The starting design was a 70-residue minibinder against an antirestriction protein from Klebsiella. It lay with its second helix along a loop and helix of the target, flanked by one of its own loops and its third strand.

Target sequence: MKVKKIPQRQRMSFLPSLFGGYFLTGESFVFGFMDKYAKDYTGGHYEFMKAENGAMYLKPDNGYYLSLPNYFNEVISADFCGIIATSYALNWLIHKAHIKGNDQLFNLLLDRNQKLNDYIGTFKDKDYDLVKFAIN

Starting binder: SREEFVERIREVFKKWDLEKRAEVFIDGDEIVIRMERIKDLKPLNDLNDVIQDIFEANLKVRVELLDPYR

In silico complex, binder last:
């Protein structure tokens, strides 16, 4: 499945499309996730990625060694770092939207999370196992 | 109205002492938020609550980050 980088002129609409009205919080969560769990991460430029099925994620400018609380400890590509971080952000926001009773936001985030999971489902066995372990 | 949403956003900025780091105004049919990047989730959650209400009212928001790489 092909994935494309969102051009500069479309970056302002990408984050609301991914995270709804909570897009500033969603973006901050992804950055905080990488700050906390990626070894030697010091920030940097992110690309915004969209797969053919509509899955969307933020992509850091490098791969990193991720050390997660579920004992995932691997060197992971920039694309997979972004997919993992975005998955955690979506799941956290889904929980917040559910608690607040915000059905419109909740349904948007569920749809975006499902598309990301469907995209992960197209990965080859090794990559699928790595990413599913990281997001479990 | 757009003006009411703008005032709600200004109240969030006052609550979190962000008035020197952020501004909000109407530009045509958009509500524009011009701000430094904020890492603290608590002020962002309050801001995003208003933005979500704006979206549910079918109004437009544009956010301009003063530091787009951070």
């Amino acid at each position: 499945m092909k994935v494309k980088k969102i051009p500069q002129r479309q970056r302002m609409s990408f984050l609301p499309s991914l995270f709804g009205g909570y897009f500033l919080t969603g973006e901050s969560f992804v950055f905080g996730f990488m700050d906390k769990y990626a070894k030697d991460y010091t920030g940097g430029h992110y690309e915004f990625m969209k797969a053919e099925n509509g899955a969307m994620y933020l992509k850091p400018d490098n791969g990193y060694y991720l050390s997660l609380p579920n004992y995932f400890n691997e060197v992971i590509s920039a694309d997979f770092c972004g997919i993992i971080a975005t998955s955690y952000a979506l799941n956290w926001l889904i929980h917040k939207a559910h608690i607040k009773g915000n059905d419109q936001l909740f349904n948007l985030l569920l749809d975006r999370n499902q598309k990301l999971n469907d995209y992960i489902g197209t990965f080859k066995d090794k990559d699928y196992d790595l990413v599913k372990f990281a997001i479990n | 109205s757009r003006e009411e949403f703008v005032e709600r956003i200004r109240e969030v900025f006052k609550k979190w002492d962000l008035e020197k780091r952020a501004e909000v105004f109407i530009d045509g049919d958009e509500i524009v938020i011009r701000m430094e990047r904020i890492k603290d989730l608590k002020p962002l959650n309050d801001l995003n609550d208003v933005i979500q209400d704006i979206f549910e009212a079918n109004l437009k928001v544009r956010v301009e980050l003063l530091d787009p790489y951070r």

On that helix, the binder's Leu41 rested on the target's Trp92, Leu44 and Leu47 on Leu24, and Ile51 and Phe55 around Gly21 and Phe23. Between them, Asn45, Asn48, Asp49 and Gln52 hydrogen-bonded to the target's Gly21 to Thr25 stretch. The binder's Val63 covered Phe23 and Leu24, and its Arg37 formed a salt bridge with Glu27. Every structure and effect on binding here is a computed estimate, not a measurement. Each variant was compared with its parent, the best design up to that point.

For the Asn45 to Ser variant, the predicted strength of binding held steady. This helix position had packed on the target's Tyr22 and hydrogen-bonded to Thr25, whereas serine hydrogen-bonded to Tyr22. One polar contact apparently stood in for another, and the parent was kept.

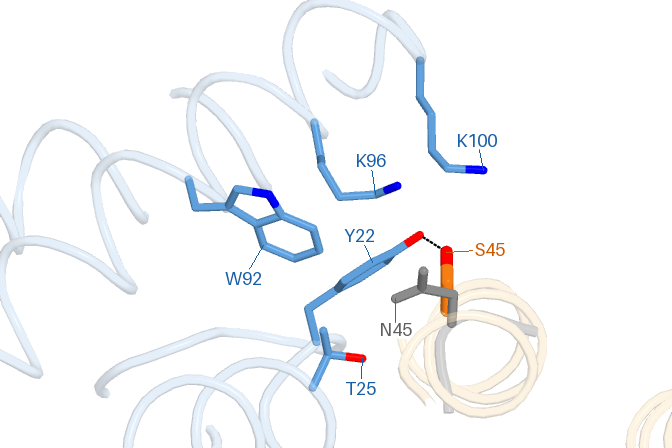
Asn45 to Ser near the target's Tyr22, Thr25 and Lys100, with the old side chain gray, the new one orange and target residues blue. Throughout, dashed lines are the polar contacts of just the one model drawn; the text follows the consensus of the predictions, so the two can differ.

With Arg70 to Gln, modelled binding improved. The binder's last residue had only grazed the target's Phe31, and glutamine made no lasting contact, although the binder's Leu65 now packed on Arg11. These contacts did not clearly explain the gain. The variant became the parent.

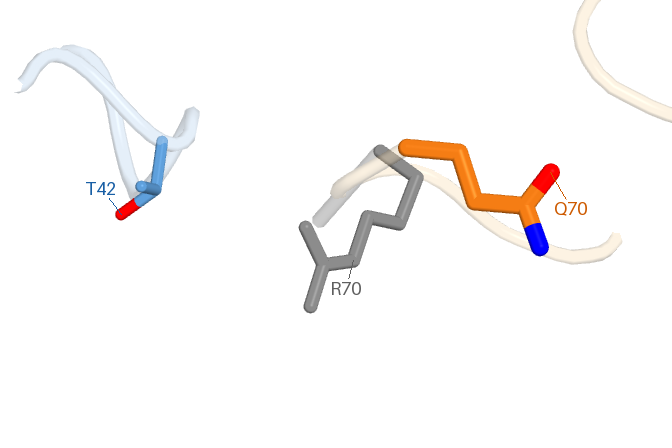
Arg70 to Gln beside the target's Thr42.

The Glu56 to Gln variant was expected to bind more weakly than the parent. Glutamate, late in the second helix, had packed on the target's Gln104. Glutamine hydrogen-bonded to it, but the binder's Leu41 and Leu44 lost packing on Ser28 and Thr25. The negative charge may have been worth more than the new bond, and Glu56 stayed.

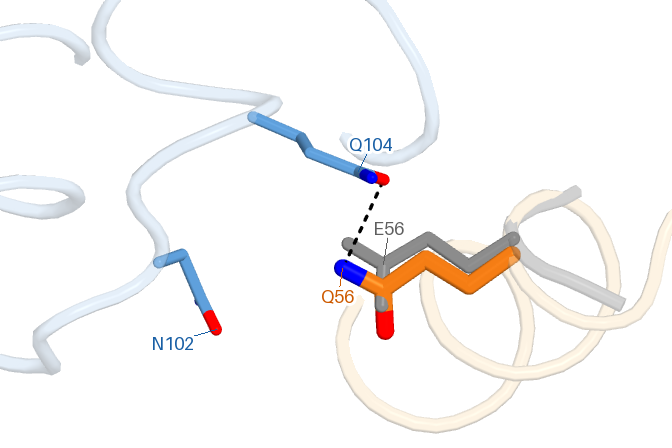
Glu56 to Gln near the target's Asn102 and Gln104.

Asn45 to Ser together with Val61 to Leu strengthened the predicted association. Ser45 gave up the hydrogen bond to the target's Thr25. On the third strand, Val61 had brushed Met12, and the longer leucine also reached toward Phe23. Since Ser45 had been neutral earlier, extra hydrophobic coverage is a plausible reason, but Leu61 was never tried alone. Both changes were carried forward.

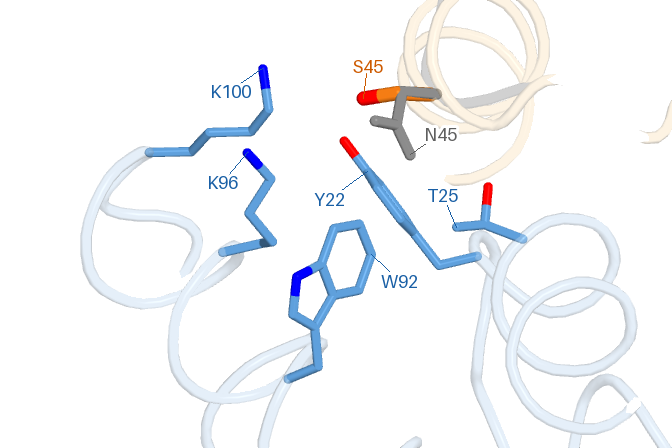
Asn45 to Ser near the target's Tyr22, Thr25 and Lys100.

With Glu56 to Ala, engagement with the target likely faded in the model. Alanine was too short to keep the packing on the target's Gln104, and the binder's Asn48 lost a hydrogen bond to the Gly21 backbone. Both replacements at 56 had removed the charge, which suggests it mattered, though no salt bridge accounted for that. The parent stood.

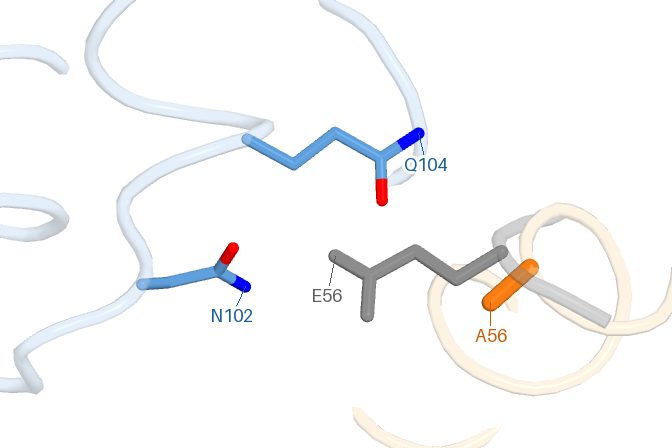
Glu56 to Ala near the target's Asn102 and Gln104.

For Asn48 to Ser, the computed strength of binding grew greatly. Asparagine, in the middle of the helix, had packed on the target's Gly21 and Tyr22 and hydrogen-bonded to Gly21 and Thr25. Serine kept just the Tyr22 packing and a bond to Thr25. Elsewhere, the binder's Lys39 and Leu44 gained backbone hydrogen bonds to Ser28 and Thr25, and Leu41 picked up Phe29. The smaller side chain probably let the helix seat better. This became the parent.

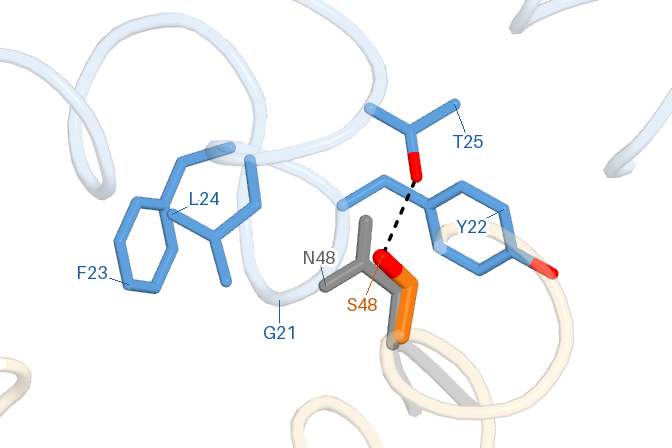
Asn48 to Ser against the target's Gly21 through Thr25.

With Met35 to Val and Gln70 to Met, predicted binding deteriorated sharply. Met35, on the second strand, had lightly touched the target's Leu24, and neither new residue held a contact. The binder shifted, losing the salt bridge from its Arg37 to Glu27 and the bond from its Lys39 to Ser28. The loss could not be assigned to either change, and both were dropped.

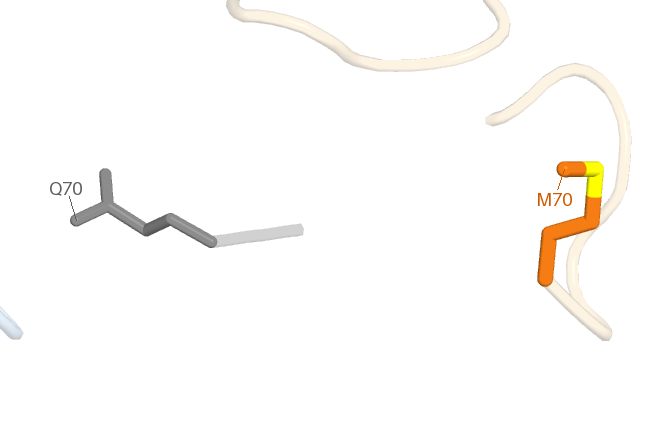
Gln70 to Met in the superimposed models, with no target residue close enough to draw.

The Lys42 to Glu variant was expected to bind on par with the parent. Although it sat on the binding helix, neither side chain made steady contact with the target, which probably explains why a charge reversal mattered so little. Lys42 was retained.

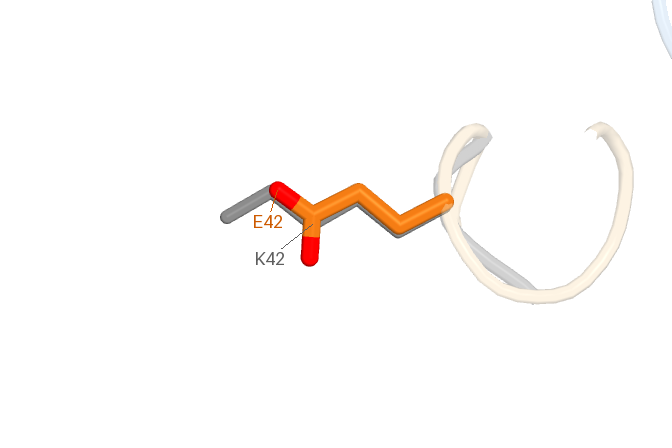
Lys42 to Glu, with no target residue close enough to draw.

Val63 to Asp severely weakened the predicted association. Valine on the third strand had covered the target's Phe23 and Leu24, and with aspartate the model could not place the binder reliably. Burying a carboxylate against nonpolar side chains strips away its water without offering a partner, a likely cause here. The change was discarded.

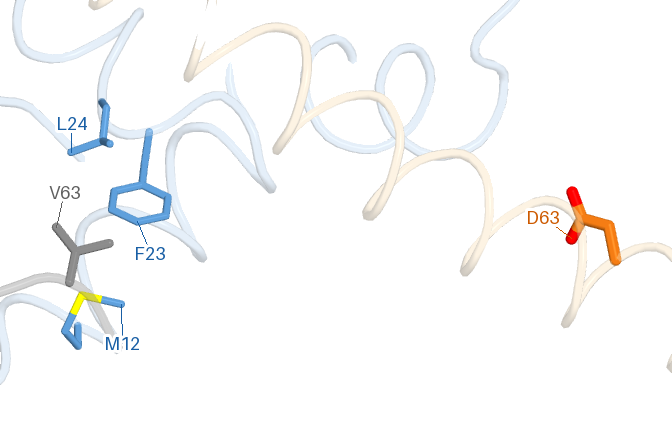
Val63 to Asp overlaid on the parent's pose, near the target's Met12, Phe23 and Leu24.

With Leu41 to Tyr, modelled engagement remained about steady. Leucine, at the start of the helix, had packed on the target's Ser28, Phe29 and Trp92. Tyrosine kept those and added Thr25, but the binder's Leu44 lost its packing and Lys39 its bond to Ser28. The ring seemed to fit at its neighbours' expense, and Leu41 stayed.

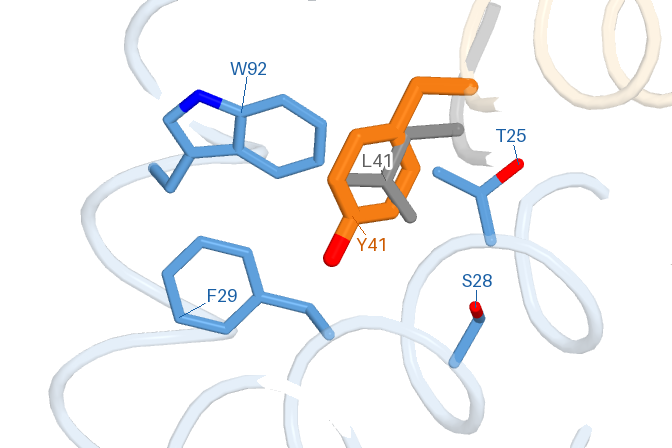
Leu41 to Tyr among the target's Thr25, Ser28, Phe29 and Trp92.

For Phe55 to Arg, the predicted strength of binding shrank drastically. The ring, late in the helix, had lain on the target's Pro16, Gly20, Gly21 and Phe23. The variant docked differently, with arginine packing on the target's Phe31, pairing with Asp35 and hydrogen-bonding to its Tyr41 and Gly44. Glycines leave a flat surface suited to a ring, so phenylalanine probably anchored the original pose. It was kept.

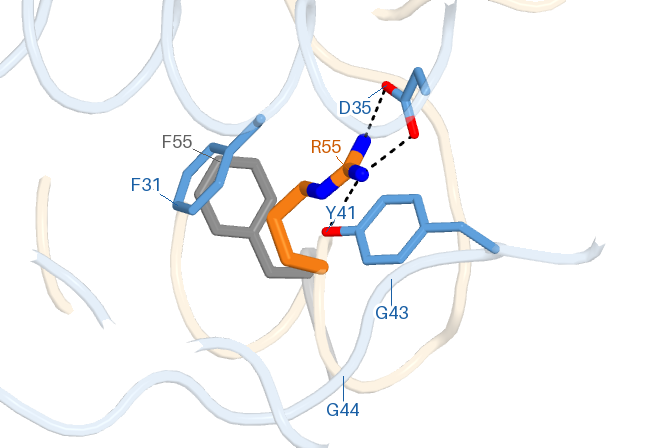
Phe55 to Arg in the superimposed models, near the target's Phe31, Asp35, Tyr41 and Gly44.

With Ser48 to Phe, computed binding deteriorated steeply. Serine had fitted against the target's Tyr22 and hydrogen-bonded to Thr25, while phenylalanine gave no trustworthy docking. A bulky ring with no hydroxyl presumably could neither fit nor bond where the helix ran so close to the target. The parent was unchanged.

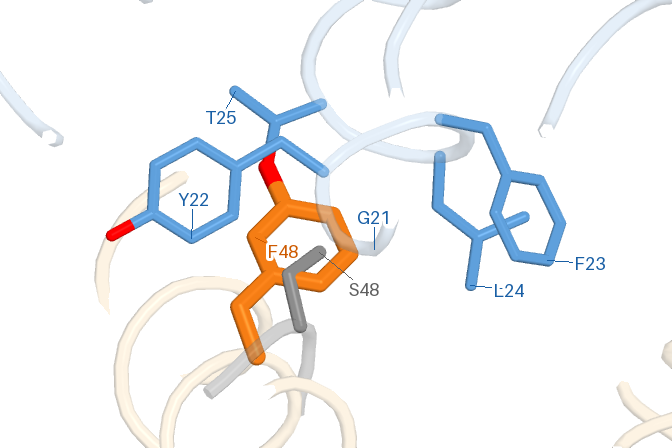
Ser48 to Phe against the target's Gly21 through Thr25.

The variant with Ile38 to Tyr and Val63 to Ile was expected to bind far more weakly. Ile38, in the loop before the helix, had only skimmed the target's Ser28. Tyrosine reached in among Arg11, Met12, Leu15, Phe23 and Leu24 and hydrogen-bonded to Glu27, while position 63 traded Leu24 for Met12. The binder's Arg37 salt bridge and Lys39 hydrogen bond disappeared. The combined bulk may have displaced the loop, and neither change was kept.

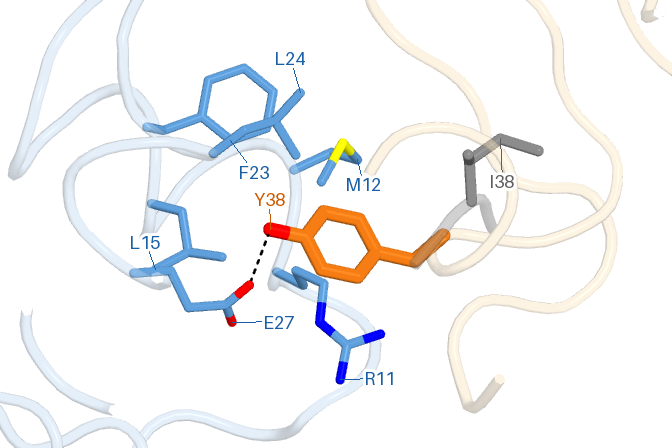
Ile38 to Tyr in the superimposed models, among the target's Arg11, Met12, Leu15, Phe23, Leu24 and Glu27.

Ser48 to Ala with Leu61 to Tyr greatly weakened the modelled association. Alanine still packed on the target's Tyr22 but could not bond to Thr25. Tyr61 added Met12 to leucine's contact with Phe23, while the binder's Phe55 came off Pro16, Gly20 and Gly21. The missing hydroxyl, crowding by the new ring, or both could have been responsible. The parent stood.

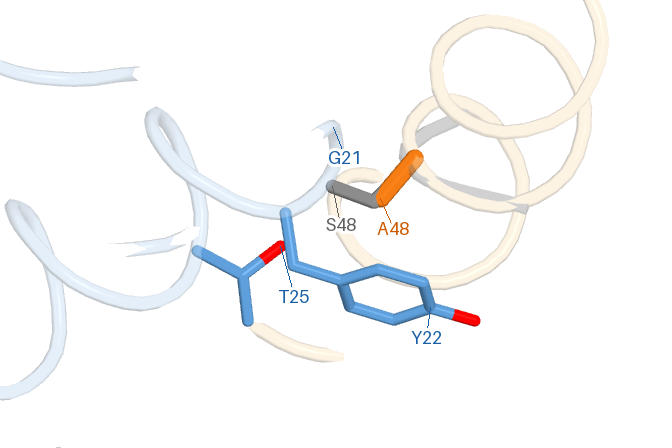
Ser48 to Ala near the target's Gly21, Tyr22 and Thr25.

With Leu44 to Lys and Leu61 to Phe, predicted engagement fell off heavily. Lysine on the helix kept leucine's contact with the target's Leu24 and its backbone bond to Thr25, but exchanged packing on Thr25 for a hydrogen bond to Ser28. Phe61 packed on Phe23 as leucine had. The binder's Lys39 and Leu41 both let go of Ser28, and Leu41 also left Phe29. A charge beside Leu24 and extra bulk at 61 were both suspects, and the pair was dropped.

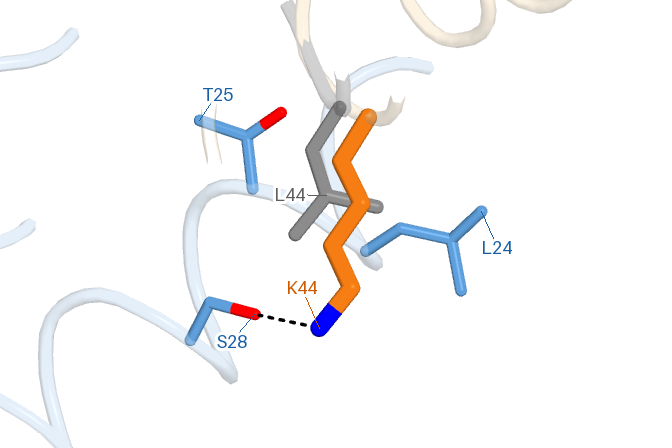
Leu44 to Lys near the target's Leu24, Thr25 and Ser28.

For Leu65 to Met, the computed strength of binding stayed about the same. Both hydrophobic side chains merely brushed the target's Arg11 from the third strand, as fits a tolerant edge position. The binder's Met35 gained packing on Leu24 without evident benefit, and Leu65 remained.

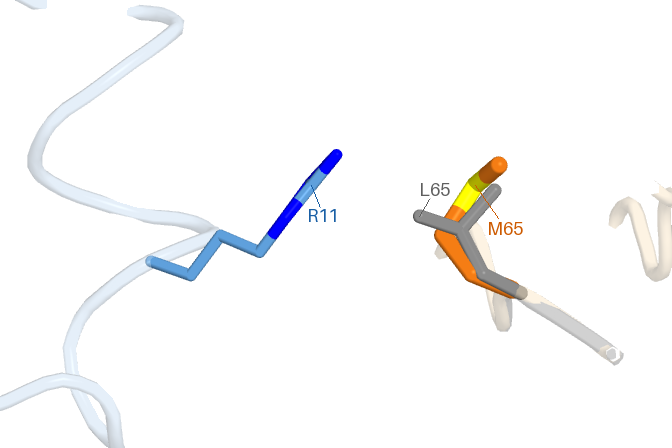
Leu65 to Met beside the target's Arg11.

With Tyr69 to Thr and Gln70 to Ile, predicted binding was essentially unchanged. Neither tail position had held a contact in the parent. Thr69 still had none, while Ile70 packed on the target's Phe31 and Tyr46. A chain end is often mobile, so that packing may have been worth little. The parent was kept.

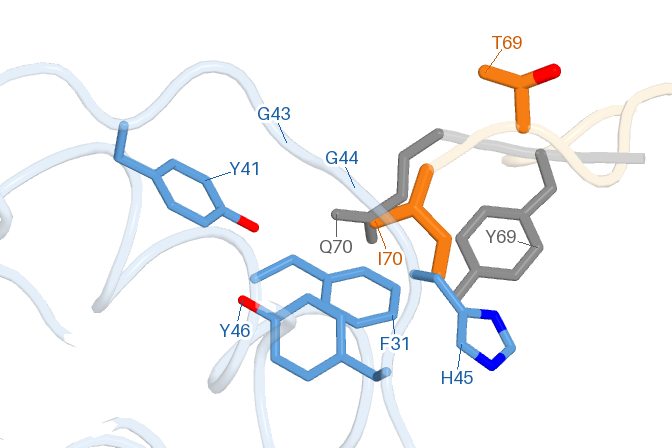
Tyr69 to Thr and Gln70 to Ile near the target's Phe31, Tyr41 and Tyr46.

The best design overall was the Asn48 to Ser variant, which also carried Asn45 to Ser, Val61 to Leu and Arg70 to Gln. It was predicted to bind far better than the start, with a confidently modelled interface.

Final binder: SREEFVERIREVFKKWDLEKRAEVFIDGDEIVIRMERIKDLKPLSDLSDVIQDIFEANLKLRVELLDPYQ

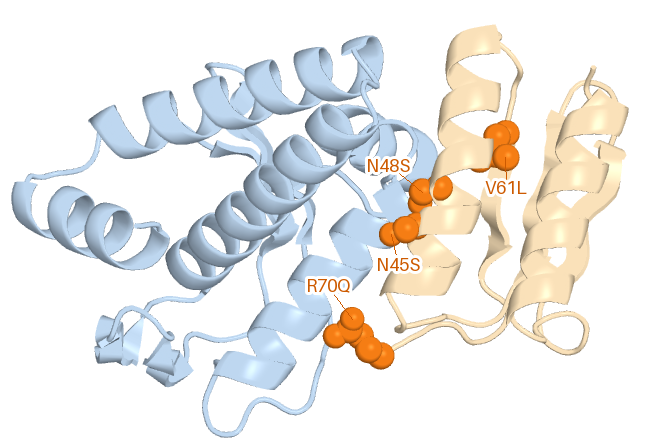
The final complex, with the target pale blue, the binder pale orange and the side chains that differ from the start as orange spheres.

For this target, the predictions favored a helix seated closely along its Gly20 to Thr25 stretch. They preferred a small hydrogen-bonding residue at binder position 48, serine facing the target's Thr25, and phenylalanine at 55 over Pro16, Gly20, Gly21 and Phe23. The best model covered the target's Phe23 and Leu24 with the aliphatic Leu44, Leu61 and Val63, and met Phe29 and Trp92 with Leu41, where tyrosine did about as well.

Around that core, the predictions favored glutamate at binder position 56 and glutamine over arginine at 70. The best model also kept polar links from the binder's Arg37 to Glu27, Lys39 to Ser28, Asp49 to Tyr22 and Lys100, and Gln52 to Gly21. Positions 42, 45 and 65 tolerated the changes tried. The models argued against bulk at 48, aspartate at 63 and arginine at 55. Aromatics at 38 or 61 and lysine at 44 also looked unfavorable, though they were only tried alongside other changes. New contacts tended to bring no predicted gain when they came at the cost of established ones.